The starting design was a 65-residue helical minibinder that sat against strands and loops of bacterial 7,8-dihydroneopterin aldolase. All structures and effects on binding were computed with a model, not measured.

Target: MRDQPLDEIQIRDLLLRCVIGINDWERDIKQDVLINVTLYADLSAACASDHITDTIDYFTLCERISAHVEGSEHLLVEAMAEHLAGLCLEDPRVVRCRVSVEKPGALRFAQSVGVAIHRSRD

Starting binder: KEAFIERVGNPELRTMLQLYLRVREAEARGGSDDEAWSEFQRRFAALSKADKDEFLRLMAEVQRQ

Computed backbone of the complex, before any changes:
């Protein structure tokens, strides 16, 4: 018997528009945010059963992420990422998550700027 | 700007930049273009990783025009 890393569910490259940022000029415009989420969980039950009730409802999660972000006006990408991590952890089967929020093109000579946070169930 | 977009060789990325500008123009008028945004999102999701990276670079360049 060997330890194995947790299985992963990935929501990749979700591109949304919302109000984000601390500057006065940012409070009245939408900007692009690029979101990447990884859920860490044991998926063995779903893998064996092929039953939807044995897995995490990542379609609903993606819809909730999109709805929150598009309706939000966070000052900091850190705060946005924290809220999204909270959504990820609502299903008790999610052991840990990684949430990345980037602003493409926000800095002149960088492709993007953003944060990635890790949050565990505790 | 349109002149920059016309020089983009990849026709799919060119189409997507045009959709992006439609969205930005609607937002500048205080509105939205939900059809253009939805179509843009569909096309972005379908891109290869390399094309996503290139599109994000082009998107940043267009914003500077």
């Amino acid at each position: 018997m060997r330890d194995q890393p947790l299985d992963e569910i990935q929501i990749r490259d979700l591109l949304l528009r919302c109000v984000i940022g601390i500057n006065d000029w940012e409070r009245d415009i939408k900007q692009d945010v690029l979101i990447n989420v990884t859920l860490y969980a044991d998926l063995s039950a779903a893998c064996a059963s092929d039953h939807i009730t044995d897995t995490i409802d990542y379609f609903t999660l993606c819809e909730r992420i999109s709805a929150h972000v598009e309706g939000s006006e966070h000052l900091l990408v850190e705060a946005m990422a924290e809220h999204l991590a909270g959504l990820c952890l609502e299903d008790p089967r999610v052991v840990r998550c990684r949430v990345s929020v980037e602003k493409p093109g926000a800095l002149r000579f960088a492709q993007s700027v953003g944060v990635a946070i890790h949050r565990s169930r505790d | 700007k349109e002149a920059f977009i016309e020089r983009v060789g990849n026709p799919e990325l060119r189409t997507m930049l045009q959709l992006y500008l439609r969205v930005r123009e609607a937002e500048a008028r205080g509105g939205s273009d939900d059809e253009a945004w939805s179509e843009f999102q569909r096309r972005f999701a379908a891109l290869s990783k390399a094309d996503k990276d290139e599109f994000l670079r082009l998107m940043a360049e267009v914003q500077r025009q």

On binder helix 2, Y20 hydrogen-bonded to target D32, while E27 formed a salt bridge with target R17. Helix 3 gathered W37, F40 and F44 around the target's L15. On helix 4, K52 paired with target D13, and L56 and M59 rested on target P104. Each mutant was built on the baseline, the best design up to that point, and compared with it.

## Y20→R and D53→H

With Y20→R in helix 2 and D53→H in helix 4, predicted affinity fell. Arginine traded tyrosine's hydrogen bond and packing against target D32 for a salt bridge, while H53 gained a hydrogen bond to target Q111. Losing the ring may have outweighed those gains, but neither replacement was tested alone.

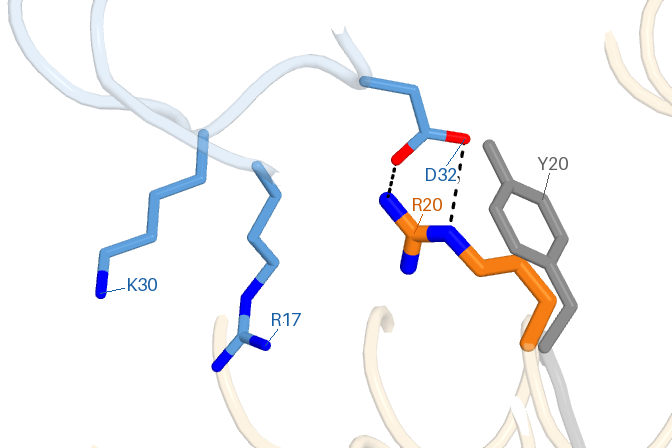
Y20→R near target R17, K30 and D32, with the old side chain gray, the new one orange and target residues blue. Only one of the repeated predictions is pictured each time, with dashes for its possible hydrogen bonds; the description keeps to bonds found in a majority of the models.

## Y20→H

Y20→H came out far ahead in the prediction and became the baseline. Histidine kept the packing and hydrogen bond to target D32 and also hydrogen-bonded to target R17. Its compact ring can both donate and accept hydrogen bonds, which probably suited a spot between opposite charges.

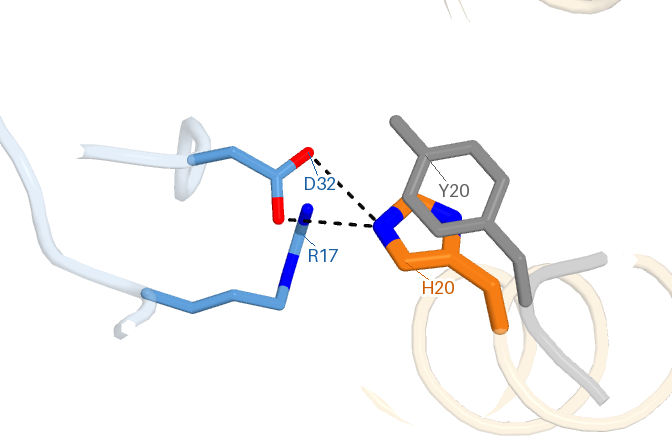
Y20→H beside target R17 and D32.

## H20→D and D53→T

Combining H20→D with D53→T made predicted affinity much lower. Aspartate formed a salt bridge with target R17 but let go of target D32, and binder E27 lost its own bridge to R17. T53, like the aspartate before it, only grazed target Q111, so position 20 was the likelier cause.

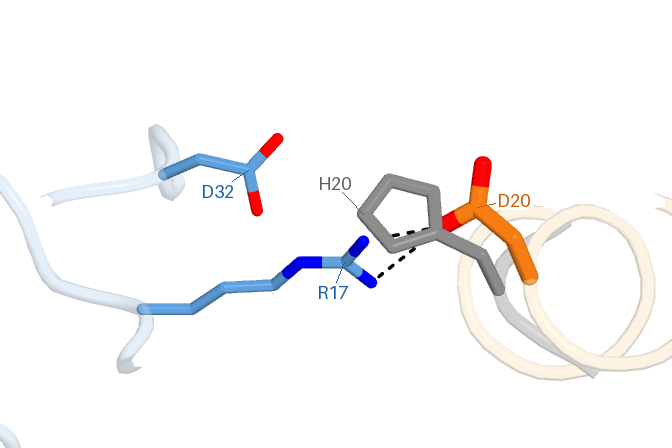
H20→D with target R17 and D32.

## K52→N

K52→N, in helix 4, was expected to reduce affinity sharply. Lysine had lain against target D13 and formed a salt bridge with it, whereas the shorter, neutral asparagine hardly reached it. New packing by binder M59 and Q63 apparently could not compensate.

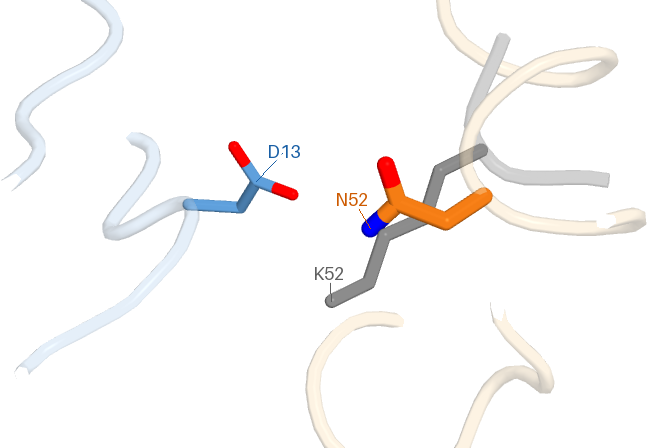
K52→N next to target D13.

## Q41→L

The helix 3 replacement Q41→L came out behind in the prediction. Glutamine had hydrogen-bonded to the backbone of target L15. Leucine's side chain cannot make that bond and offered little packing in exchange, which may explain the loss.

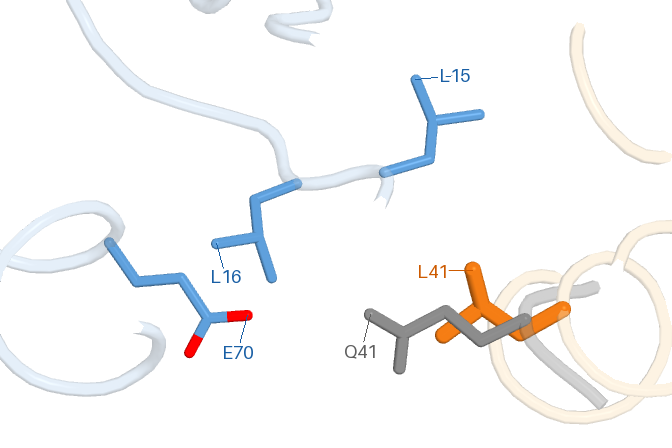
Q41→L near target L15, L16 and E70.

## E6→A and M59→A

With E6→A and M59→A together, predicted affinity rose, and both were carried forward. Position 6, in helix 1, had no lasting target contact either way. In helix 4, alanine gave up methionine's packing against target D32, while binder L56 settled onto target L15 and binder D53 hydrogen-bonded to target Q111. Less bulk may have let the helix seat better, though the credit belonged to the pair.

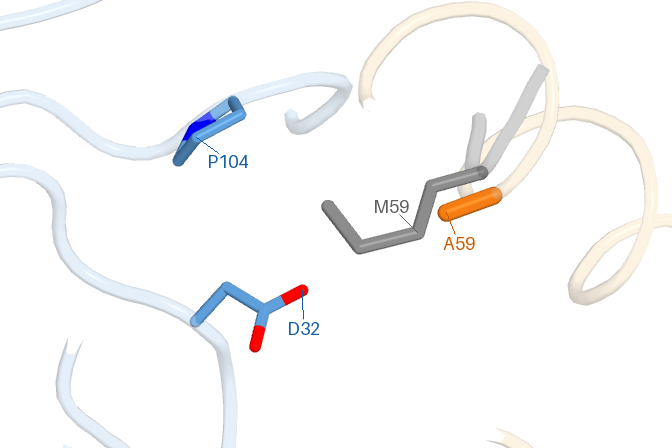
M59→A with target D32 and P104.

## E27→Y

For E27→Y in helix 2, predicted affinity was lower. Tyrosine lay against target I29 and K30 but lost glutamate's salt bridge and packing with target R17. The charge pair seemed to be worth more than the aromatic surface.

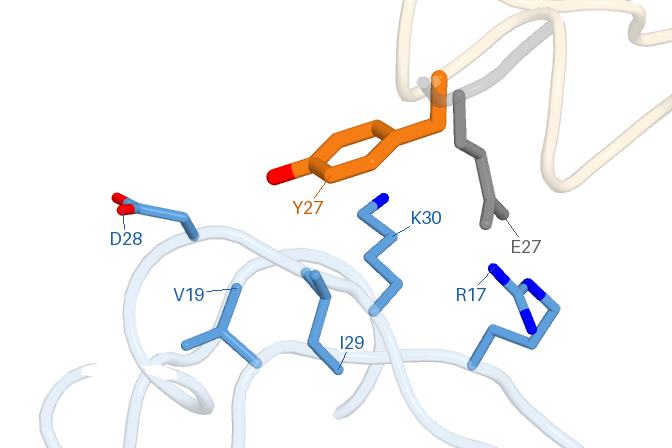
E27→Y among target R17, V19, D28, I29 and K30.

## K52→P

K52→P finished far behind the baseline in the prediction. The salt bridge to target D13 disappeared, as did hydrogen bonds from binder Q41 and D53. Proline may have disturbed helix 4, but asparagine had also fared badly, pointing to the lost lysine contact as a shared cause.

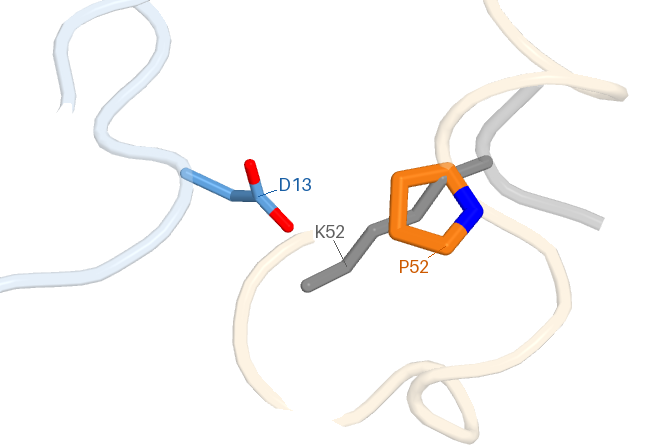
K52→P beside target D13.

## R24→M

R24→M, in helix 2, left predicted affinity about the same and was not kept. Methionine preserved the packing against target R17 while removing a positive charge next to it. That apparent repulsion had seemingly cost little.

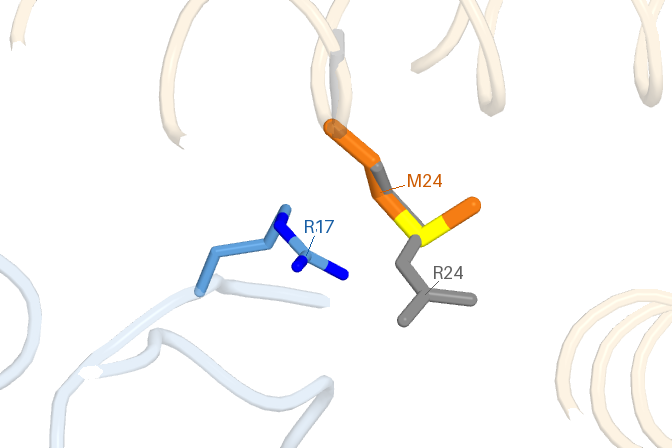
R24→M next to target R17.

## E27→L and F40→Y

When E27→L was paired with F40→Y in helix 3, predicted affinity fell steeply. Leucine lost the salt bridge to target R17 and only brushed target K30. Y40 stayed on target L15 and added a hydrogen bond to target D32, and binder D34 picked up a bridge to target R17. The result fitted a need for glutamate at 27, though the larger side chain at 40 may have contributed.

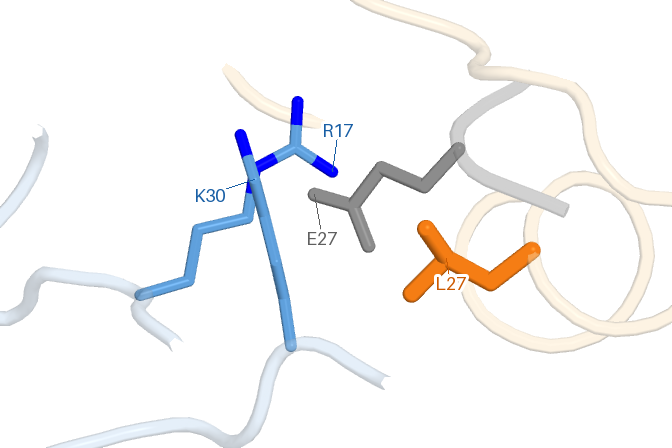
E27→L with target R17 and K30.

## H20→K

H20→K was expected to reduce affinity greatly. Histidine's hydrogen bonds to target R17 and D32 gave way to a salt bridge with D32 and a positive charge close to R17. As with arginine and aspartate, a charge here appeared to satisfy one neighbor at the other's expense.

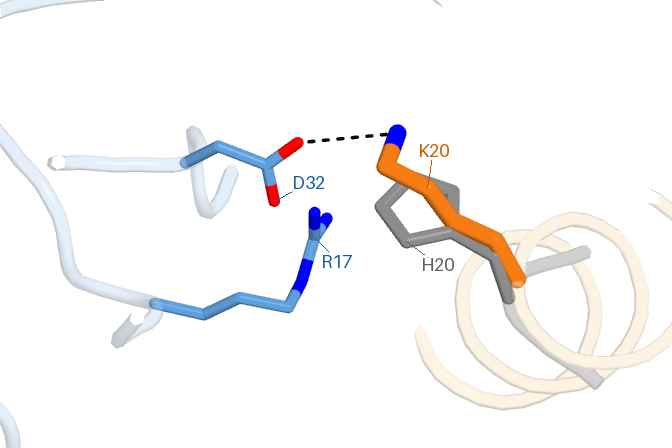
H20→K near target R17 and D32.

## R24→P and R64→E

The mutant carrying R24→P and R64→E had lower predicted affinity. P24 lost the packing against target R17, and E64, at the end of helix 4, scarcely met target R108, where arginine had packed. Reversing the charge thus produced no salt bridge. Proline may also have strained helix 2, and the effects could not be separated.

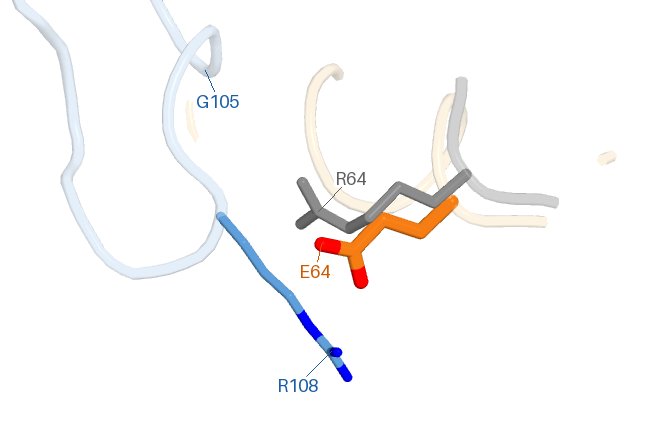
R64→E beside target G105 and R108.

## F44→R

F44→R, in helix 3, came out roughly level in the prediction, so the baseline stood. Arginine kept contact with target L15, lost target L34 and hydrogen-bonded to the backbone of target D13. Binder K49 also took over the D13 salt bridge from K52, so gains and losses may have cancelled.

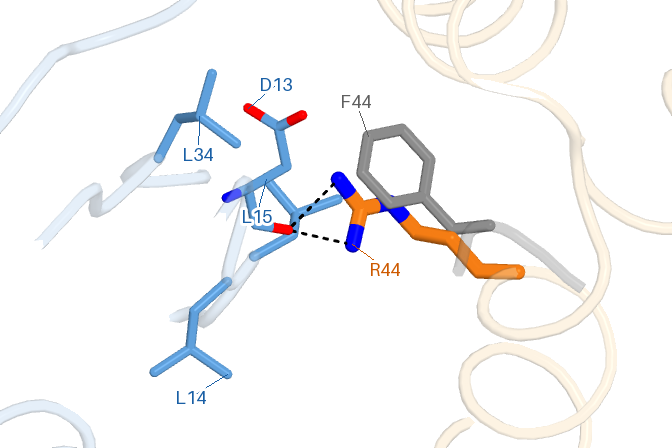
F44→R among target D13, L14, L15 and L34.

## A60→L

After A60→L in helix 4, predicted affinity fell. Leucine pressed against target G105, which alanine had only skimmed, and binder R64 no longer held its charge near target R108. These contacts did not explain the decline.

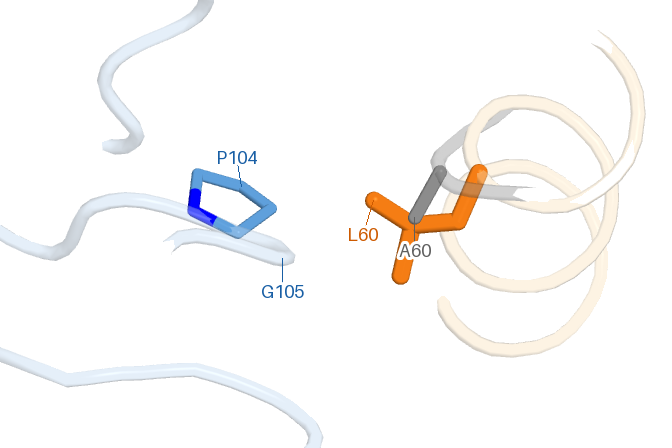
A60→L with target P104 and G105.

## R24→V and Q41→I

Together, R24→V and Q41→I made no clear difference to predicted affinity, and neither was retained. Valine largely withdrew from target R17, while isoleucine exchanged the backbone hydrogen bond to target L15 for packing. That packing, which leucine had lacked, or a new salt bridge from binder E61 to target R108 may have covered the loss.

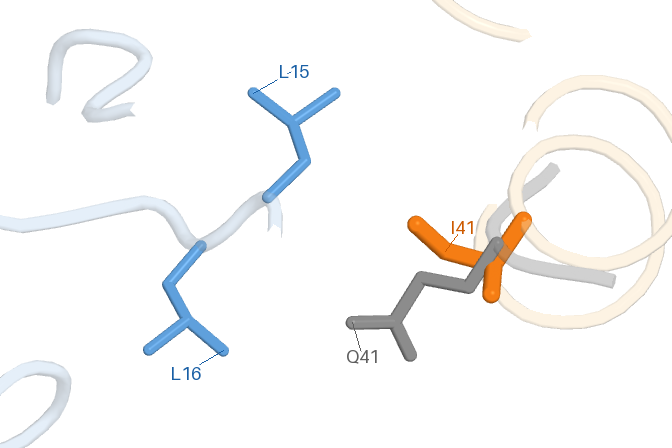
Q41→I near target L15 and L16.

## F40→V

F40→V, in helix 3, was expected to enhance affinity and joined the baseline. Valine surrendered most of phenylalanine's contact with target L15. Elsewhere, binder H20 regained packing against target D32, and binder R64 hydrogen-bonded to the backbone of target G105. The benefit was probably indirect, with the smaller side chain letting the helices shift.

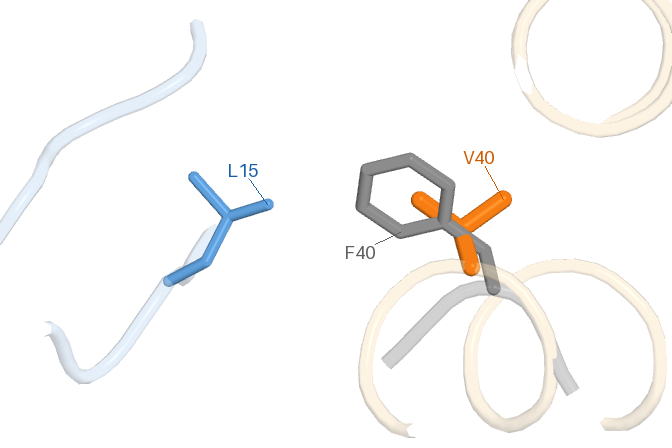
F40→V beside target L15.

## The final design and what the target wants

The best design carried E6→A, Y20→H, F40→V and M59→A. Its predicted affinity was far higher than that of the start, and its interface was modelled with confidence.

Final binder: KEAFIARVGNPELRTMLQLHLRVREAEARGGSDDEAWSEVQRRFAALSKADKDEFLRLAAEVQRQ

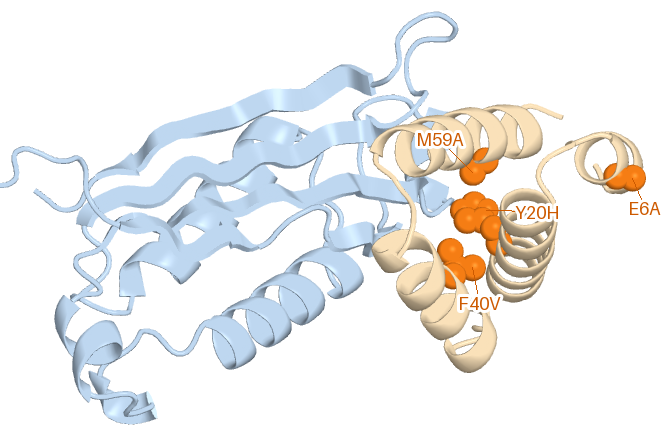
The final complex, with the target pale blue, the binder pale orange and side chains that differ from the start as orange spheres.

The predictions favored histidine at binder position 20, hydrogen-bonding to both target R17 and D32, along with glutamate at 27 for target R17 and lysine at 52 for target D13. Around target L15, the preferred arrangement combined packing from binder W37 and F44 with a hydrogen bond from binder Q41 to the strand's backbone, although W37 was never varied and position 44 tolerated arginine. Small side chains were favored at 40 and 60, and possibly at 59, while position 24 was fairly permissive.

The predictions argued against a charge at 20, giving up either salt bridge, leucine at 41 or 60, and proline in the interface helices. Added contact alone was a poor guide, since trimming a side chain could raise predicted affinity and enlarging one could lower it.